Q: An asparagine on one helix of the target, an Hpt domain-containing protein from Gammaproteobacteria, lies where a nanobody's CDR2 and CDR3 loops meet.

The target is: MSQSVDTDNLEMLKEVIGDDLIEILQAYLDTTPAIMMKIQSSLNMGDAASVQLNAHTLKGSSANIGATLLPDLSAQLESLAKAGDLSTQAESIYSSIIQEDRNVSLFLKTYIQQF

The starting nanobody is: QVQLQESGGGLVQAGGSLRLSCAASGGTRRILIMAWFRQAPGKAREFAAGINIIFGSTDYEDSVKGRFTISRDNAKNTMYLQMNSLKPEDTAVYYCAAIRIGGPLGFFDPDDYDYWGKGTQVTVSS

The two are predicted to dock like this:
Amino acid sequence: MSQSVDTDNLEMLKEVIGDDLIEILQAYLDTTPAIMMKIQSSLNMGDAASVQLNAHTLKGSSANIGATLLPDLSAQLESLAKAGDLSTQAESIYSSIIQEDRNVSLFLKTYIQQF
Amino acid sequence: QVQLQESGGGLVQAGGSLRLSCAASGGTRRILIMAWFRQAPGKAREFAAGINIIFGSTDYEDSVKGRFTISRDNAKNTMYLQMNSLKPEDTAVYYCAAIRIGGPLGFFDPDDYDYWGKGTQVTVSS
């Protein structure tokens, strides 16, 4: 089964940096809802440049906490937006991003609680 | 206090290569992200390449992808930027920058960065 977050790497980092890992993961959880809202509003307005920018931001931030699928999905939306394509394919990719954002967020919240 | 020192800048002909180094000292265990920004004359300081020290992820500005490679030697607390196929438009002051643990997780916004080096000049001649 594909993992939403690279748990082996997180466990190794927990042993090395301890509770500092919590600060990193919590910063992701605190900032990602705003990025998701900006993607949604930009899609609603047909603002391809803003979709591209915020999808790129999500790609980077999710990669920076070890997410696996979410950076790839974000890159796909970024590429469509760069081409000016906010049609049905972009909507389908964004639906997948919403689901994967929920998966990553739930995993991280549970992971932090188990410290 | 984290201190960052760049080196490796200089003058090079178009098509040439340079390798920039950024040596970090001080509280380096608390560094999350290191990045290179560049500032061409009369322009804003712009993201070029970044690496997450903890998770190992990297990202690049579109105009440097495939030509620049960011890497880090953890044992030496040093970040490198290998710059190949240099073009005159790469001429800029290159800055090393870092974000501490607990800070923002994106690479691109210079306002997110806590620590900055003094910069090193890269000049690419025609």

How do they fit together?

A: That asparagine is the target's Asn64, with each chain numbered sequentially rather than by an antibody scheme. Both loops hydrogen-bond to it. Nearby, CDR2 covers a hydrophobic patch around the target's Leu13 and Ile24, while CDR1 reaches its Asp20 and Glu23. All structures and effects on binding here come from computation, not experiment.

Q: What's the binding outcome of Phe55→Ile in the binder's CDR2?

A: A predicted reduction. Phe55 lies against the target's Leu10, Leu13, Asn64, Ile65 and Gly66. Isoleucine keeps Leu13 and Asn64 and adds Asn9 but loses the rest, suggesting that it cannot cover the patch as the ring does.

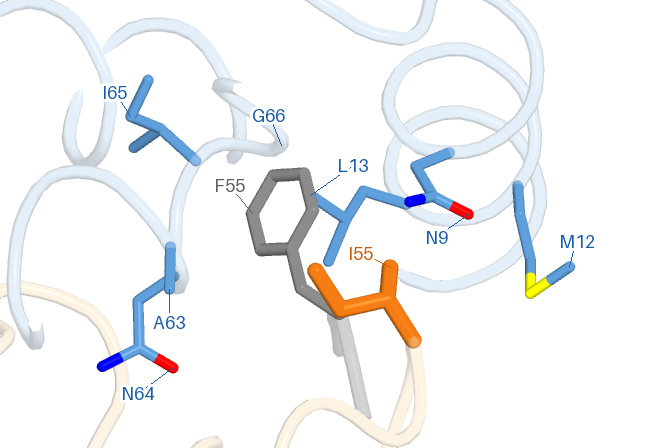
Phe55→Ile, with the old side chain gray, the new one orange and target residues, including Leu13 and Asn64, blue. In every panel, a dashed line is a polar contact in that particular model; a bond that most other predictions lack is treated as absent in the text.

Q: What happens to affinity when Arg30→Thr/Gly102→Arg is introduced?

A: Predicted affinity falls sharply, and the mutant cannot be placed reliably. In CDR1, threonine cannot replace Arg30's salt bridges to the target's Asp20 and Glu23. In CDR3, arginine adds bulk where Gly102 skims the target's Glu23 and Ala27. Either substitution could be responsible.

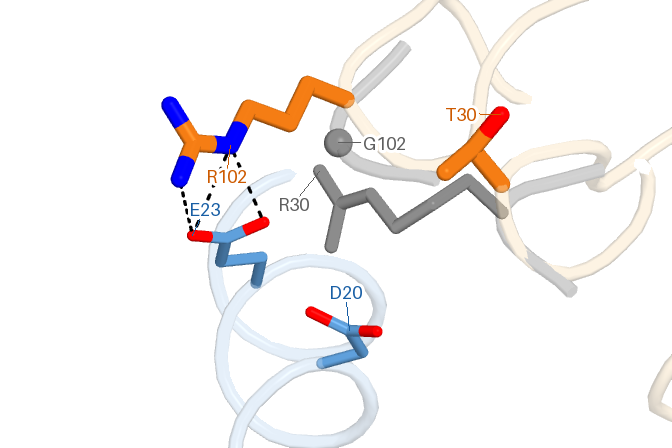
Arg30→Thr/Gly102→Arg beside the target's Asp20 and Glu23.

Q: Would Gly102→Ile alone likely compromise the binder's hold?

A: Yes, severely, according to the prediction. No dependable bound structure emerges, even with Arg30 present. The loop may need glycine's small size or its backbone flexibility.

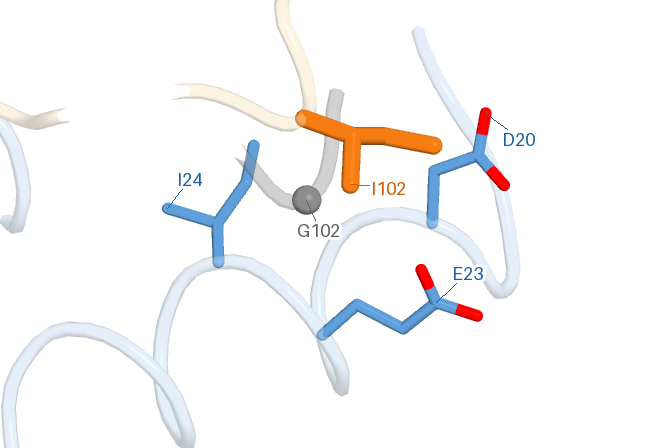
Gly102→Ile near the target's Asp20, Glu23 and Ile24.

Q: Does Phe55→Leu/Asp59→Tyr, both in CDR2, disrupt association with the target?

A: Yes, modelled association is badly disrupted, leaving the binder's placement uncertain. The mutant removes both the ring on the hydrophobic patch and the carboxylate that hydrogen-bonds to the target's His56, so their effects cannot be separated.

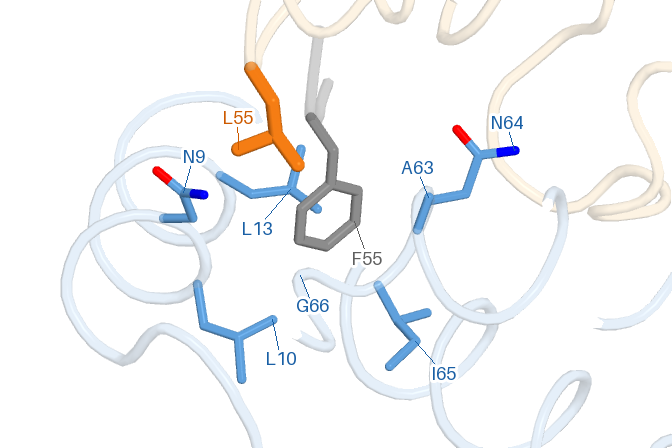
Phe55→Leu among the target's Leu10, Leu13, Asn64 and Ile65.

Q: What's the outcome of Asn52→Ile/Leu105→Phe?

A: A reduction in predicted binding. Asn52 in CDR2 hydrogen-bonds to the side chain and backbone of the target's Asn64, which nonpolar isoleucine only brushes. In CDR3, Phe105 keeps the target's Tyr28 and gains Ile24 but loses Ser61 and Asn64, including a backbone hydrogen bond. The binder's Ile54 and Phe55 also lose some packing. A looser grip on Asn64 is a plausible cause, though neither substitution is isolated.

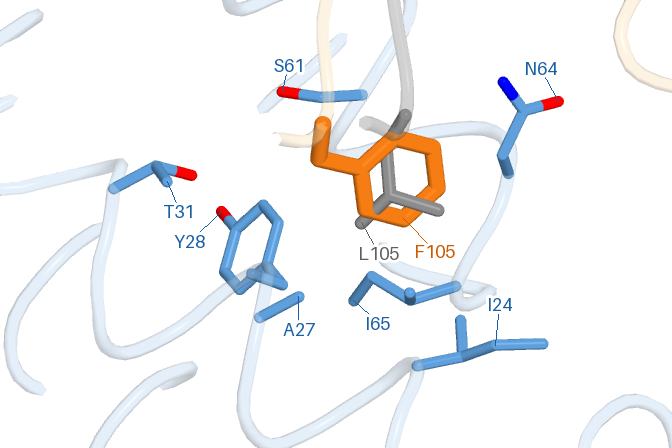
Leu105→Phe with the target's Ile24, Tyr28, Ser61 and Asn64.

Q: What happens to affinity with Ile54→Glu in CDR2?

A: Computed affinity falls. Ile54 rests on the target's Leu13, Ile17 and Ile24, whereas glutamate retains only Leu13. A charged group probably suits this oily surface poorly.

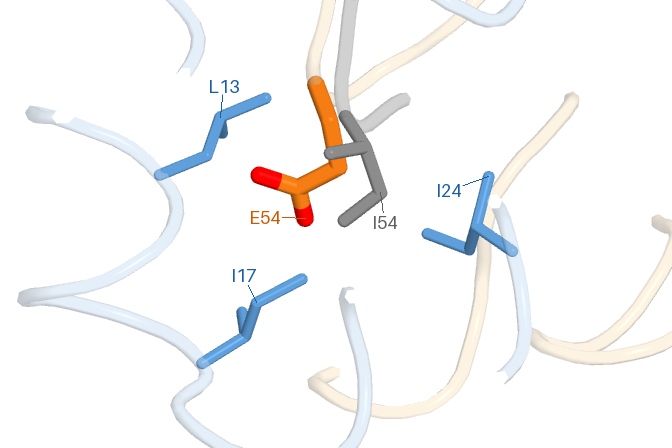
Ile54→Glu against the target's Leu13, Ile17 and Ile24.

Q: Would Pro104→Ser/Phe108→Tyr in CDR3 likely compromise the hold?

A: Unlikely; the hold is predicted to tighten, and this becomes the best design so far, the basis for what follows. Neither residue at 104 makes lasting contact with the target. Tyr108 keeps phenylalanine's contact with the target's His56 and extends to Gly60. The binder's Phe55 gains the target's Leu21 and Ile24, although Asp59 loses its hydrogen bond to His56 and Leu105 its packing against Asn64. Tyrosine's reach may help, but so might serine's effect on loop shape.

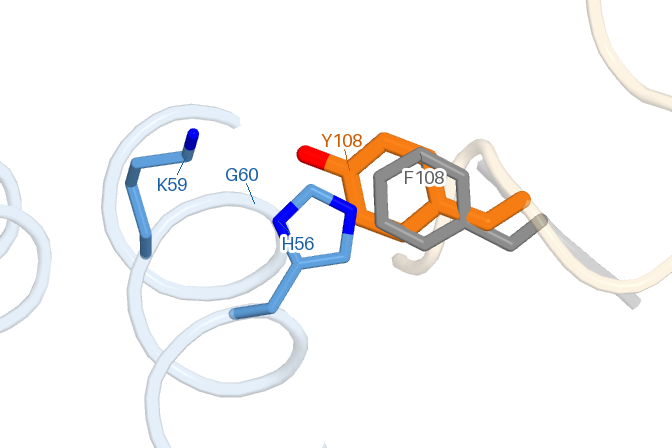
Phe108→Tyr beside the target's His56, Lys59 and Gly60.

Q: Does Asn52→Asp disrupt that design's association?

A: Yes, predicted association is strongly disrupted. Aspartate still hydrogen-bonds to the side chain of the target's Asn64 but loses the backbone bond and the packing. The binder shifts, and despite new contacts elsewhere, its Leu32 and Ile54 come off the target's Ile24. Like isoleucine, aspartate lacks asparagine's hydrogen-bond donor, which probably matters here.

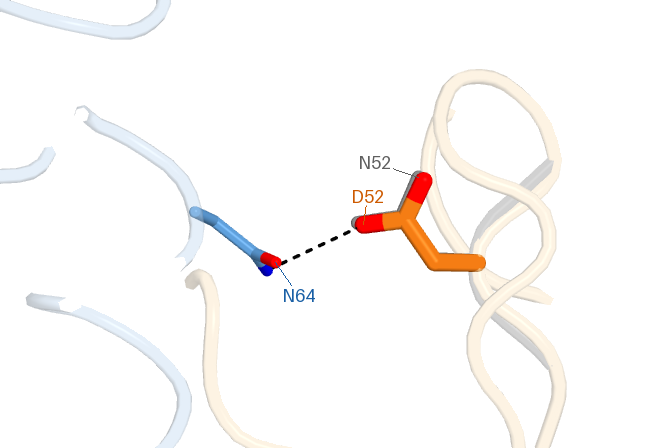
Asn52→Asp at the target's Asn64, with the old binder laid onto the new pose.

Q: What's the binding outcome of Leu32→Met in CDR1?

A: A computed reduction. Both side chains touch the target's Ile24, and the binder's Leu105 even regains packing against Asn64, so the contacts don't explain it.

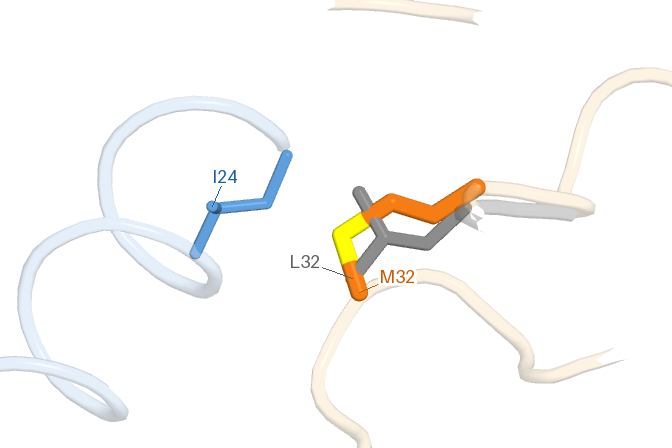
Leu32→Met next to the target's Ile24.

Q: What happens to affinity when Phe107→Ile enters CDR3?

A: Predicted affinity drops steeply. Phe107 presses against the target's Asn64, which isoleucine scarcely reaches. The binder's Phe55 and Leu105 also lose the target's Leu21 and Ile65, respectively, so the ring may brace the surrounding interface.

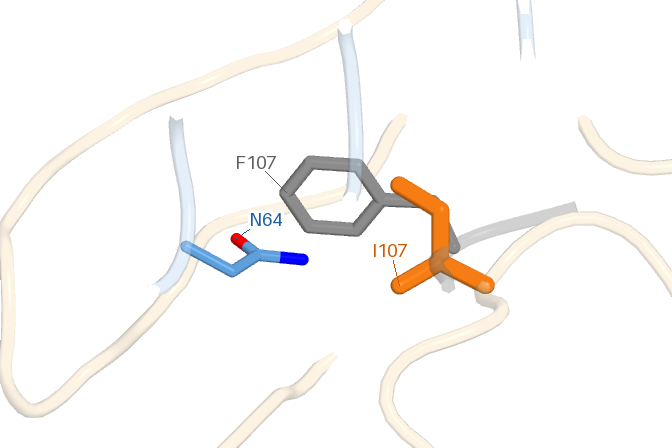
Phe107→Ile beside the target's Asn64.

Q: Would Phe55→Tyr likely compromise the hold?

A: Yes, a much weaker hold is expected, and no reliable bound arrangement appears. Tyrosine adds only a hydroxyl, but among the target's Leu10, Leu13, Leu21 and Ile65, that group may find neither room nor a polar partner.

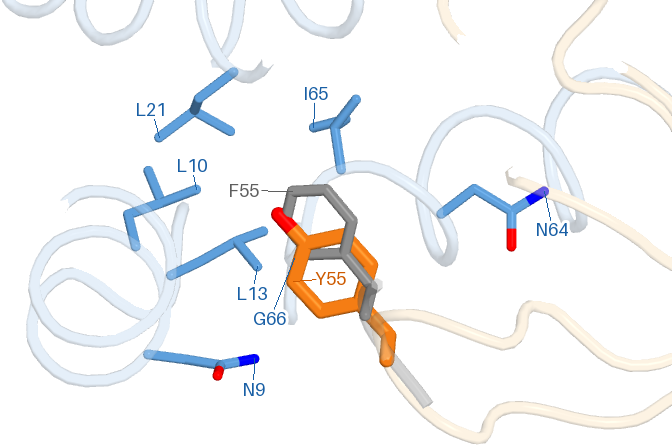
Phe55→Tyr among the target's Leu10, Leu13, Leu21 and Ile65.

Q: Does Phe55→Trp/Gly103→Phe disrupt association?

A: Yes, modelled association suffers greatly, with no trustworthy placement. Tryptophan enlarges the ring on the hydrophobic patch, and phenylalanine adds bulk in CDR3 where Gly103 grazes the target's Ala27. Crowding at either position could be the cause.

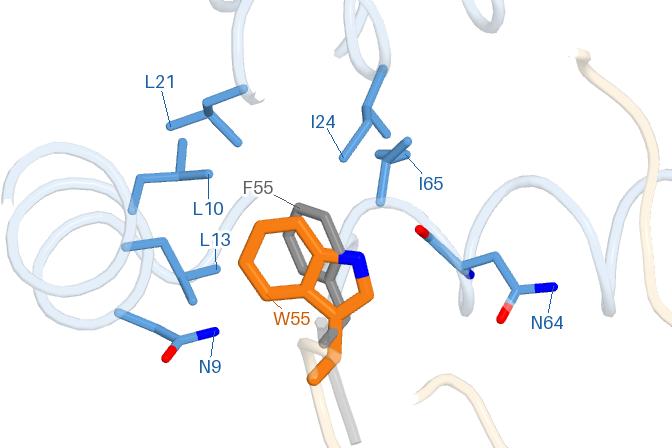
Phe55→Trp near the target's Leu10, Leu13 and Leu21, with the mutant laid onto the earlier design's pose.

Q: What's the binding outcome of Ser57→Asn in CDR2?

A: A predicted improvement, so it joins Ser104 and Tyr108 in the best design so far. Asparagine, like serine, hydrogen-bonds to the target's Asn64. It gives up contact with Ala63, and the binder's Phe55 loses the target's Ile24. The longer amide may bond with better geometry, but the contacts alone don't account for the gain.

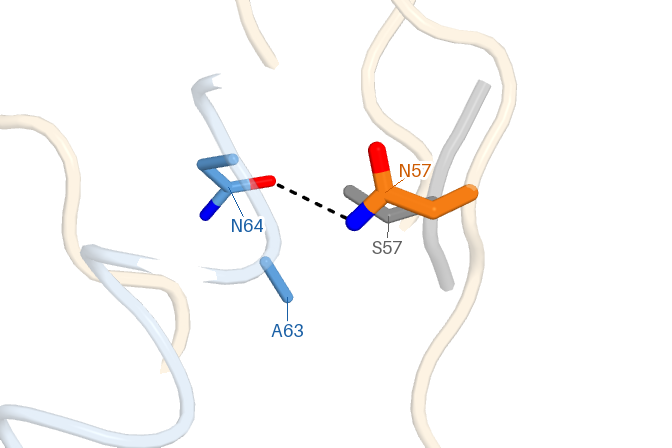
Ser57→Asn with the target's Ala63 and Asn64.

Q: What happens to affinity when only Phe55→Trp is added to that design?

A: Computed affinity falls a long way. Tryptophan keeps most of phenylalanine's contacts but loses the target's Leu21, while the binder's Ile54 parts from Ile24. The larger ring seems to fit poorly even with Gly103 intact.

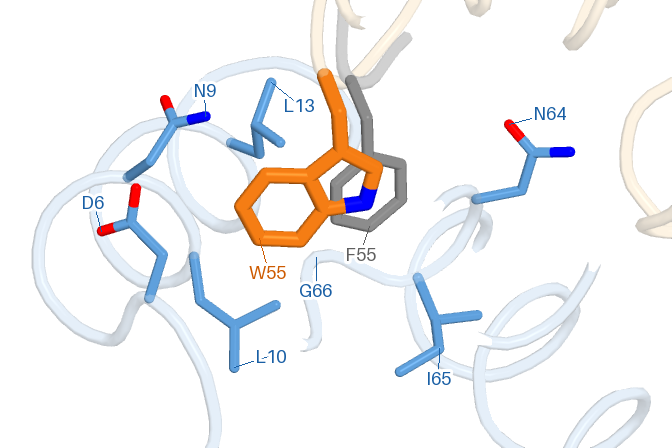
Phe55→Trp among the target's Leu10, Leu13, Asn64 and Ile65.

Q: Would Gly102→Ser likely compromise the hold?

A: Yes, the predicted hold weakens, so glycine stays. Serine, like glycine, only grazes the target's Glu23, but the binder's neighbouring Ile101 loses its packing there. Even a small side chain may disturb this loop.

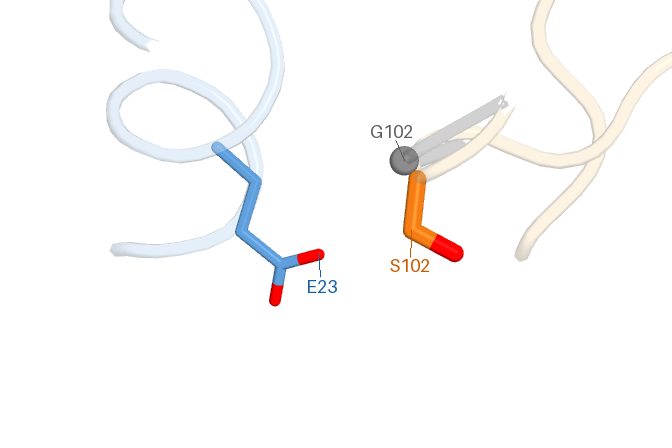
Gly102→Ser near the target's Glu23.

Q: Which design comes out best overall?

A: The one carrying Ser57→Asn/Pro104→Ser/Phe108→Tyr. It is predicted to bind far better than the start, and its interface is modelled with confidence.

Its sequence is: QVQLQESGGGLVQAGGSLRLSCAASGGTRRILIMAWFRQAPGKAREFAAGINIIFGNTDYEDSVKGRFTISRDNAKNTMYLQMNSLKPEDTAVYYCAAIRIGGSLGFYDPDDYDYWGKGTQVTVSS

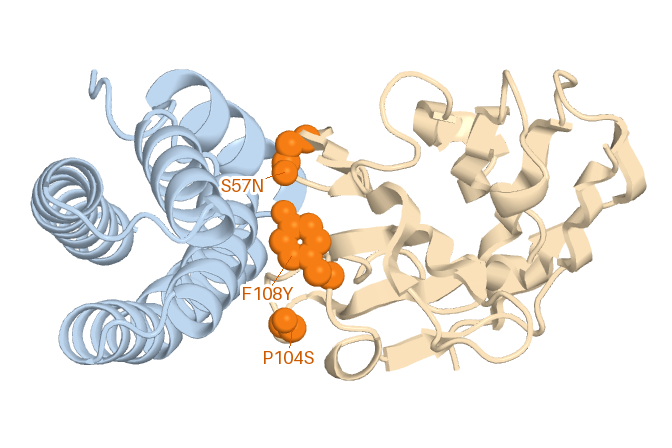
The final complex, with the target pale blue, the binder pale orange and the side chains that differ from the start as orange spheres.

Q: What does this target want from a binder?

A: The predictions favor surrounding the target's Asn64 with hydrogen bonds and close packing, supplied by the binder's asparagines at 52 and 57, the backbone of Leu105 and the ring of Phe107. On the adjoining hydrophobic patch, they favor the binder's Leu32, Ile54 and Phe55. Position 55 looks especially selective, since isoleucine, tyrosine and tryptophan each fare worse alone.

They also favor the binder's Tyr108 against the target's His56 and Gly60, though its benefit is seen only together with Ser104. The binder's Arg30 pairs with the target's acidic Asp20 and Glu23, but its own contribution is not isolated.

The changes to avoid in the binder are a negative charge at 54, loss of the amide at 52, methionine at 32, isoleucine in place of the ring at 107, and added bulk at Gly102.